The target was a phage tail protein from Chloroflexota, or possibly one domain of it: MSKLKKKRHLDLPDRQLARAFGFSAVDLAANRSGYMSLPQHMAFPPAWQPLLRWIIDWLPQRHMPEVDVIRARAQLQYAQYQTFAFQRADLHEVFTVNFGMESFRLTSKQYRILNSDVLYDVYVTQDTRTILSLERVVQGAT

The starting design was a 65-residue minibinder: MIVIINDPDNDRYFRIDVDKKTLLMKGDKEPRQVPSMKSSVKGNTVTISLIDRGKPMNFIVKVKQ

Predicted complex (target, then binder):
């Protein structure tokens, strides 16, 4: 029964990924095309020109891609590190994923739902390198 | 082997090359040589200790599998 819905344009995002990374099916569809959705533009405005929102509406149609795609297997890591001040050590914990040569900080929830043996398409902003959305590559070939 | 620890919540970033014994921290122009760097691998865990400009630092990194 589930095999009948493998059409690409009918693919819904993994709900756990979407909830953990805060994106919708509409966001993912836009990101696949190289553009940010309107909600994503509102969440990640250009720092320098907030009054130019009508230009943002115009720019995607001007063939200026906003999104890079990283196709890579997730390399997940958990790190503890200590720096020593005079009186005591400061202990820090961080969850990260490497997609290729880029490293991204994760929440613990994001860390738990990602799988290291899985190939992802990761959609990131071109300037700030922020994860906008991601999806498992569903090719089926290994 | 290069280990990257990106912790923006604490305004910290570390890029550690355990083979070359170099450390790049946030704001550095280029990696620094840290001859005191010692590393070990046990299973999926990498432990790195070093002293950078008199400040000891320790890193325990687990690769998820």
């Amino acid at each position: 029964m589930s095999k009948l819905k493998k059409k690409r344009h009918l693919d819904l995002p993994d709900r756990q990924l979407a909830r953990a990374f805060g994106f919708s099916a509409v966001d993912l569809a836009a990101n696949r095309s190289g553009y940010m959705s309107l909600p994503q533009h509102m969440a990640f405005p250009p720092a320098w020109q907030p009054l130019l929102r009508w230009i943002i509406d115009w720019l995607p149609q001007r063939h200026m891609p906003e999104v890079d795609v990283i196709r890579a297997r997730a390399q997940l890591q958990y790190a503890q590190y200590q720096t020593f001040a005079f009186q005591r050590a400061d202990l820090h914990e961080v969850f990260t994923v490497n997609f290729g040569m880029e490293s991204f900080r994760l929440t613990s929830k994001q860390y738990r739902i990602l799988n290291s043996d899985v190939l992802y398409d990761v959609y990131v902003t071109q300037d700030t390198r922020t994860i906008l959305s991601l999806e498992r590559v569903v090719q089926g070939a290994t | 082997m290069i280990v990257i620890i990106n912790d923006p919540d604490n305004d910290r970033y570390f890029r550690i090359d355990v083979d070359k014994k170099t450390l790049l921290m946030k704001g550095d122009k280029e990696p620094r040589q840290v001859p005191s760097m010692k590393s070990s691998v046990k299973g999926n865990t990498v432990t790195i200790s070093l002293i950078d400009r008199g400040k000891p630092m320790n890193f325990i990194v687990k690769v998820k599998q």

The site lay along an exposed strand of the target, from Leu76 to Phe84. The binder's sixth strand ran beside it, with Asn58, Ile60, Lys62 and Lys64 making backbone hydrogen bonds to target Gln82, Gln80, Tyr78 and Leu76, respectively. Binder Ile5, Asp7, Arg12, Phe14 and Phe59 surrounded the target's Tyr81 ring, while Asp9 and Asn10 reached from a loop to its Arg105 and His92. Throughout, residues numbered up to 65 are the binder's, and higher numbers are the target's. All structures and binding outcomes here were computed, not measured.

The first candidate carried S49K, K55I and V63W, and gave a large predicted gain over the start. Val63 had only grazed Leu76 and Gln77, whereas tryptophan, with its broad ring and NH donor, both packed against Gln77 and hydrogen-bonded to it. Ile55 brushed Phe84, and position 49 stayed clear of the target. Trp63 was the likeliest contributor, though it was not tested alone. All three mutations entered the baseline, the best design so far.

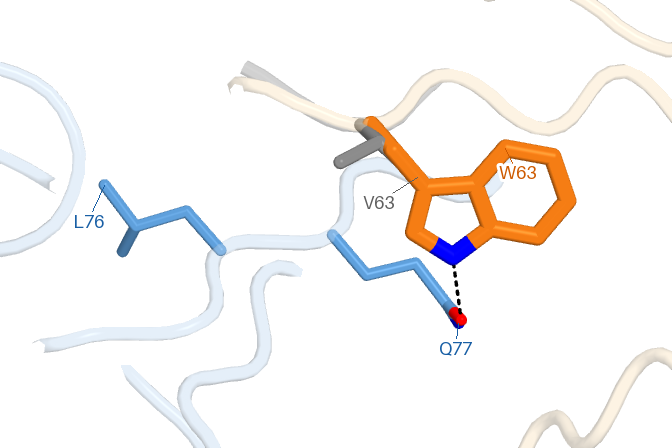
V63W beside target Leu76 and Gln77, with the old side chain gray, the new one orange and target residues blue. These views use one predicted model apiece and draw its polar contacts as dashes; only those that persist from model to model count as bonds in the text.

With I5L, M57S and W63N, predicted affinity decreased. Leu5 kept Ala79 and Tyr81 but missed Val94, and Ser57 exchanged packing on Thr83 for a hydrogen bond. The small Asn63 gave up the tryptophan's hold on Gln77, a plausible source of the loss.

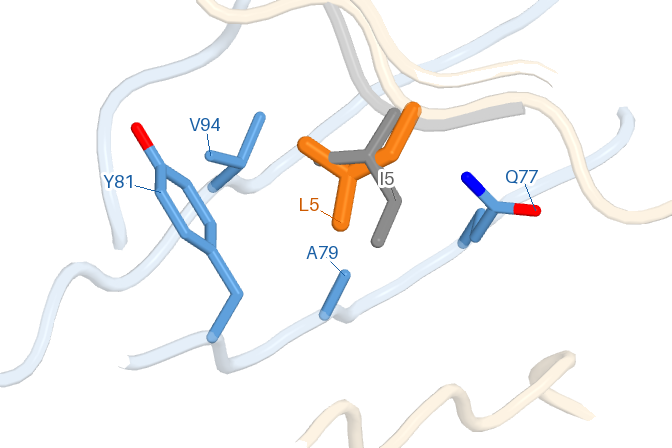
I5L with target Gln77, Ala79, Tyr81 and Val94.

A candidate combining I4M, D7E and I60V came out far behind in the prediction. Glu7 retained aspartate's hydrogen bond to Tyr81 and salt bridge to Arg105, but no longer packed on the ring, and Asn10 lost His92. The extra methylene may have disturbed the adjoining loop despite preserving the charge. Met4 kept its backbone bond to Gln77, while Val60 stopped packing on Gln80.

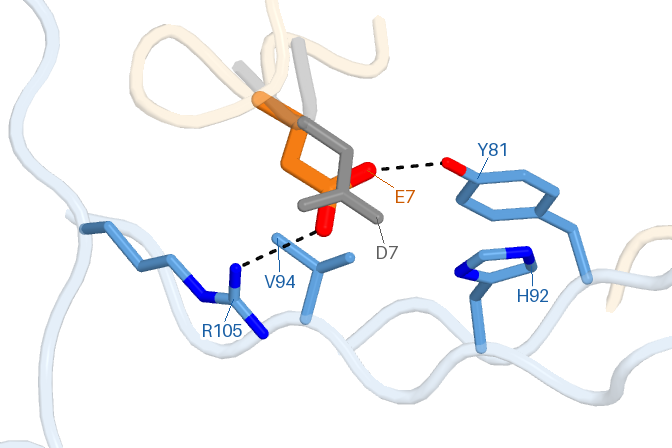
D7E among target Tyr81, His92, Val94 and Arg105.

I5L, R12K and N58Y together produced a large predicted loss. Leu5 again missed Val94, and binder Asp9 and Ile60 lost some packing. Yet Lys12 still lay against Tyr81, and Tyr58 maintained the backbone pairing with Gln82. These modest changes did not explain the size of the loss.

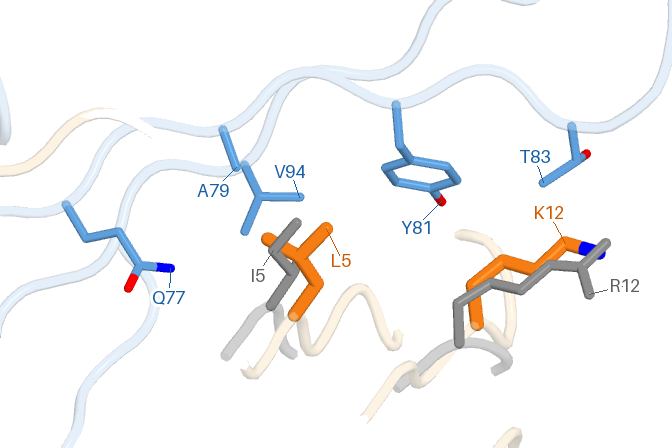
I5L and R12K near target Ala79, Tyr81, Thr83 and Val94.

Predicted affinity decreased sharply with D9Y, N10L and F14M. Tyr9 could rest against Arg105 but had no charge for a salt bridge, and Leu10 lost contact with His92. Met14 still touched Tyr81, while Asp7 let go of it. New hydrogen bonds from Arg12 to Tyr81 and His92 apparently could not replace the original polar network.

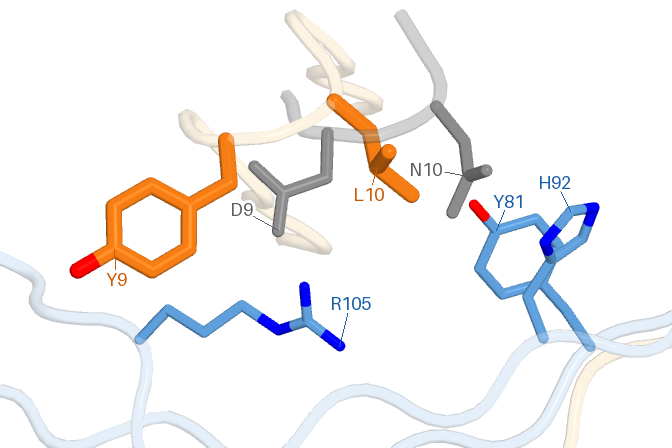
D9Y and N10L with target Tyr81, His92 and Arg105.

The candidate bearing N10D, V61K and K62R also fell far behind in the prediction. Asp10 preserved the His92 contacts, Arg62 preserved those with Tyr78, and Lys61 added a hydrogen bond to Gln77 and packing on Ala79. Elsewhere, however, backbone bonds from Ile4 to Gln77 and Pro56 to Phe84 disappeared, as did Met57's packing on Thr83. Replacing a strand-favoring valine with a long, charged residue may have unsettled the pairing.

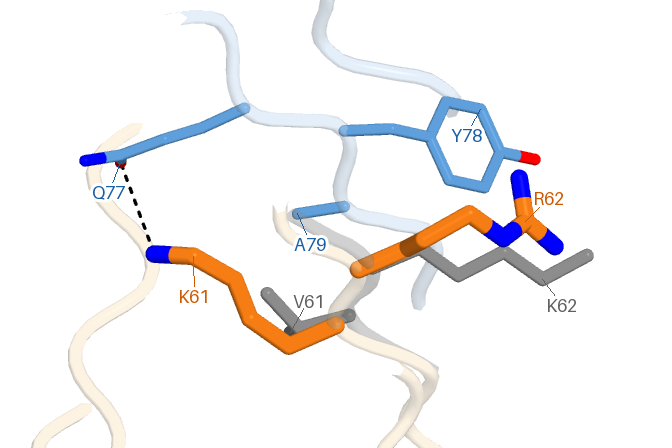
V61K and K62R beside target Gln77, Tyr78 and Ala79.

I5V, N6D and S39T left predicted affinity about the same. Val5 held Ala79 and Tyr81 without reaching Val94, which suggested that the missing Val94 contact alone had not caused the earlier losses with leucine. Asp6 remained peripheral, and Thr39 lay outside the interface. The baseline was kept.

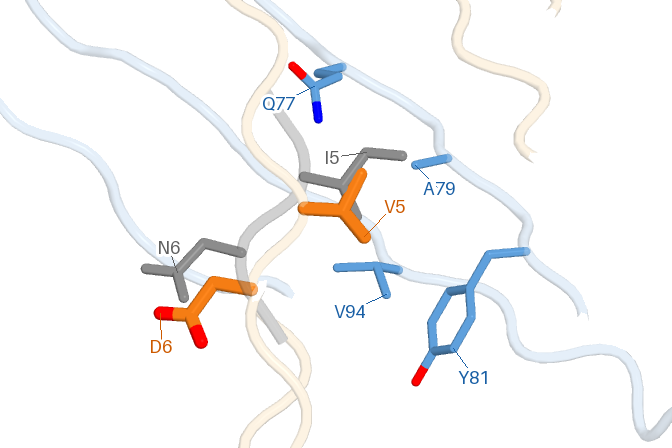
I5V and N6D near target Ala79, Tyr81 and Val94.

A large predicted loss followed N6V, I60H and W63N. Val6 hardly met the target, and His60 kept the backbone bond to Gln80 without isoleucine's packing. Asn63 once more surrendered the tryptophan's contacts with Gln77, consistent with a preference for the large ring there.

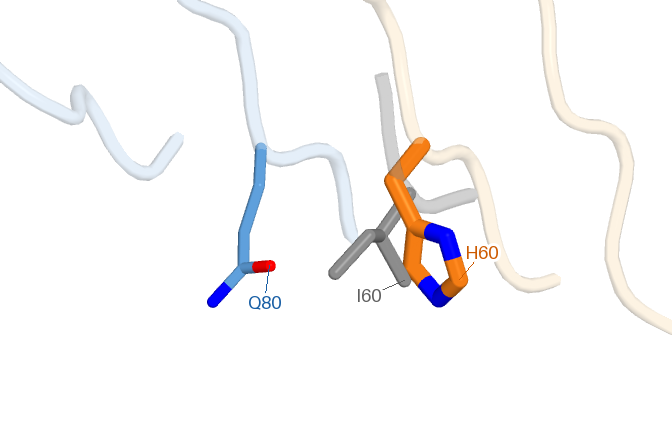
I60H opposite target Gln80.

I4V, K62L and K64S made no appreciable difference in the prediction and were not retained. Val4 kept the backbone bond to Gln77. Leu62 packed on Tyr78 as lysine had, suggesting that the hydrocarbon portion mattered more than the charge. Ser64 traded packing on Tyr111 for another hydrogen bond to the Leu76 backbone.

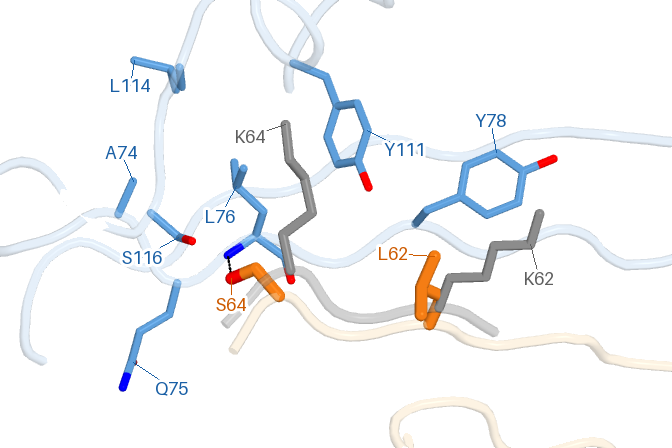
K62L and K64S with target Leu76, Tyr78, Tyr111 and nearby residues.

For I5Q, D7L and I60K, the predicted loss was large, and no reliable bound pose emerged, so new contacts could not be assigned. The mutations put polar groups where isoleucines had packed and removed the carboxylate that linked Tyr81 and Arg105. Any of these could have been responsible.

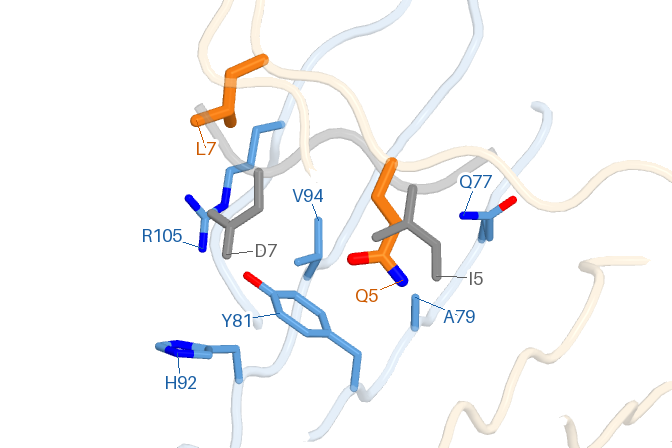
I5Q and D7L, laid onto the baseline's pose, near target Ala79, Tyr81, Val94 and Arg105.

D7Q, R12Y and N58V decreased predicted affinity greatly. Neutral Gln7 still hydrogen-bonded to Tyr81 but lost both its packing there and the Arg105 salt bridge. Tyr12 and Ile5 also came away from Tyr81, and Asn10 from His92, while Val58 kept its backbone bond. The cluster around the target's tyrosine seemed to depend on several side chains fitting together.

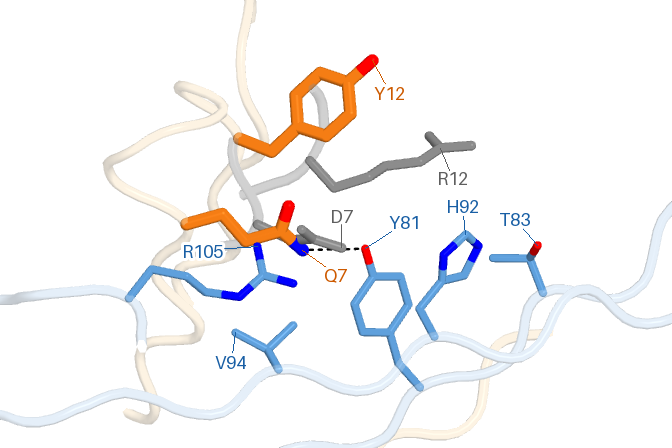
D7Q and R12Y with target Tyr81, His92, Val94 and Arg105.

The combination of F14Y, N58L and K62A came out behind in the prediction. Tyr14 and Leu58 reproduced their predecessors' contacts. Alanine, however, was too short to pack on Tyr78, and Ile60 lost its packing on Gln80, so thinner side-chain coverage of the paired strand may have been the cost.

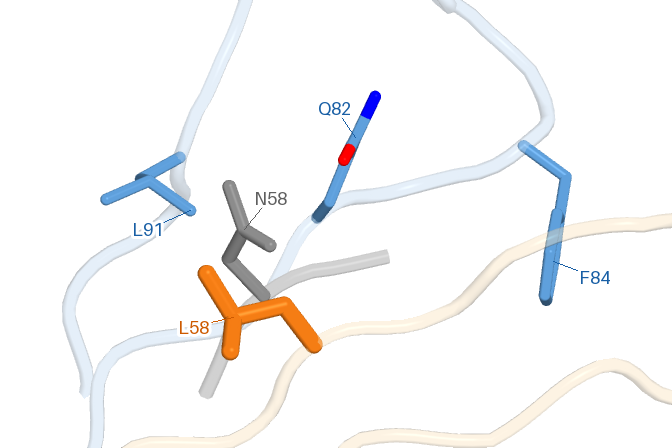
N58L near target Gln82, Phe84 and Leu91.

D11G, N58D and K64N brought a predicted gain. Asp58 kept the backbone bond to Gln82 and added packing on Phe84. Asn64 gave up lysine's packing on Leu76 and Tyr111, but made another hydrogen bond to the Leu76 backbone and settled against Ser116. Position 11 had no steady target contact either way, though glycine may have eased the turn beside Asn10. Their separate contributions were unresolved, and all three passed into the baseline.

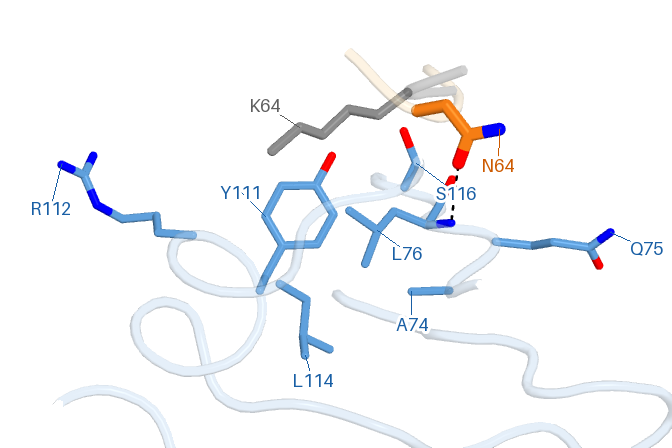
K64N among target Leu76, Tyr111, Ser116 and their neighbors.

Against this new baseline, I4V, I60V and K62R left predicted affinity essentially unchanged and were not adopted. The backbone bonds survived, and Arg62 still packed on Tyr78. Val60 lost its packing on Gln80 without evident penalty, making I60V a less likely cause of the earlier loss alongside I4M and D7E.

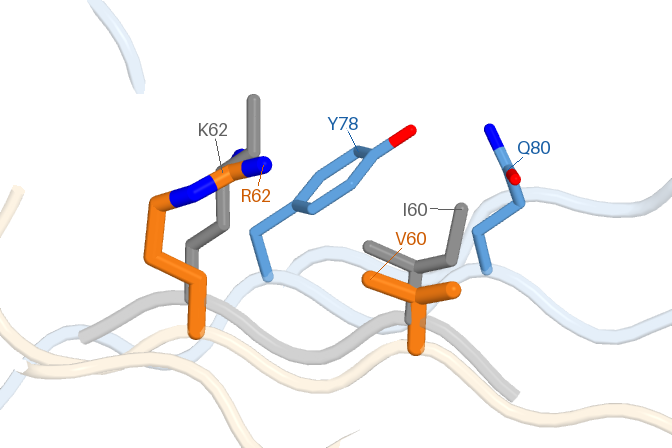
I60V and K62R beside target Gln80 and Tyr78.

Predicted affinity decreased with D58M, K62E and N64K. Met58 lost the Phe84 contact, and Glu62, like alanine, failed to pack on Tyr78. Lys64 recovered its former packing and bonded to the Leu114 backbone, but gave up asparagine's extra bond to Leu76 and its contact with Ser116. The loss may have been spread across these sites.

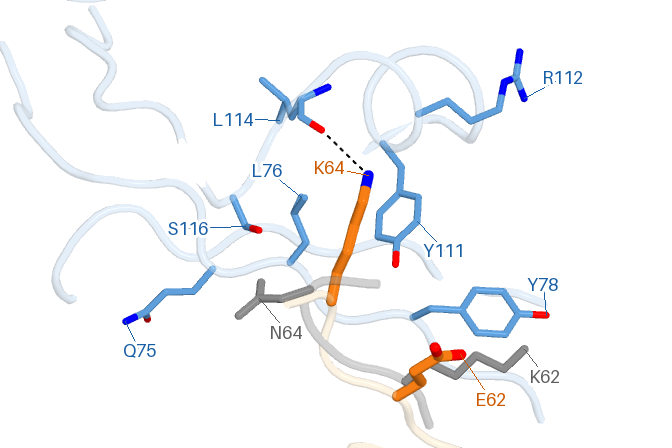
K62E and N64K with target Leu76, Tyr78, Tyr111, Leu114 and Ser116.

D9N, K62R and N64D resulted in a predicted loss. Uncharged Asn9 only skimmed Arg105, and Asp64, lacking an amide donor, kept just the main-chain pairing with Leu76. Since Arg62 retained its contacts and had been tolerated before, the other two mutations were the likelier causes.

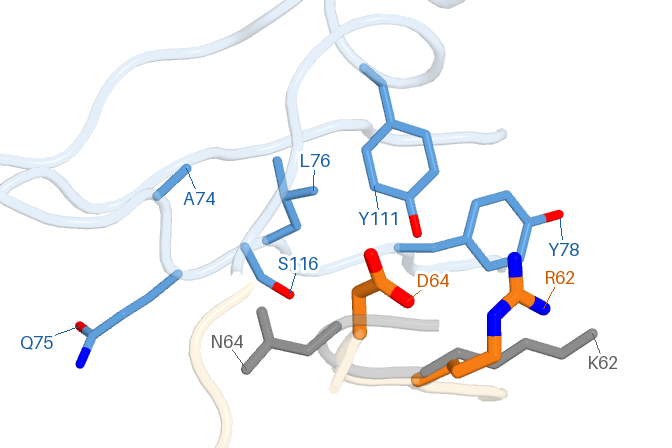
K62R and N64D near target Leu76, Tyr78 and Ser116.

The best design overall carried D11G, S49K, K55I, N58D, V63W and K64N. It came out far ahead of the start in the prediction, with a confidently modelled interface.

Its sequence was: MIVIINDPDNGRYFRIDVDKKTLLMKGDKEPRQVPSMKSSVKGNTVTIKLIDRGIPMDFIVKWNQ

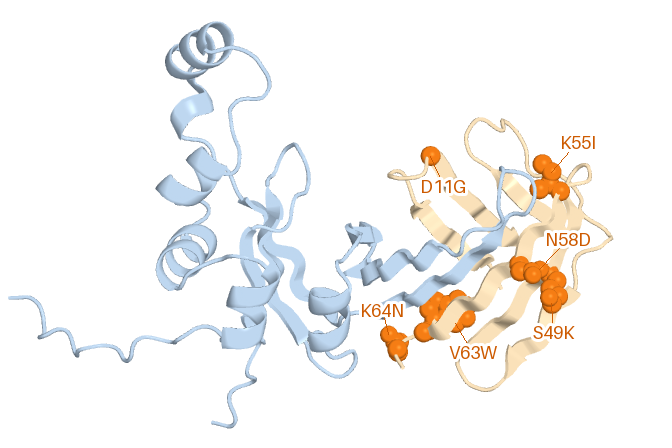
The final complex, with the target pale blue, the binder pale orange and side chains that differ from the start shown as orange spheres.

The predictions favored a binder that paired its backbone with the target from Leu76 to Phe84 and enclosed Tyr81 with Ile5, Arg12, Phe14 and Phe59. Beside that cluster, they favored short polar residues: Asp7 for Tyr81, Asp9 for Arg105 and Asn10 for His92. Along the paired strand, the preferred set was aspartate at 58, a branched hydrophobic residue at 60 and 61, lysine, arginine or leucine against Tyr78 at 62, tryptophan against Gln77 at 63, and asparagine at 64. Valine was tolerated at 4, 5 and 60. Because mutations always came in groups, each preference remained an inference. On that evidence, the changes to avoid were lengthening or neutralizing Asp7, removing the charge at 9, breaking the His92 contact, placing lysine at 60 or 61, uncovering Tyr78 and shrinking Trp63.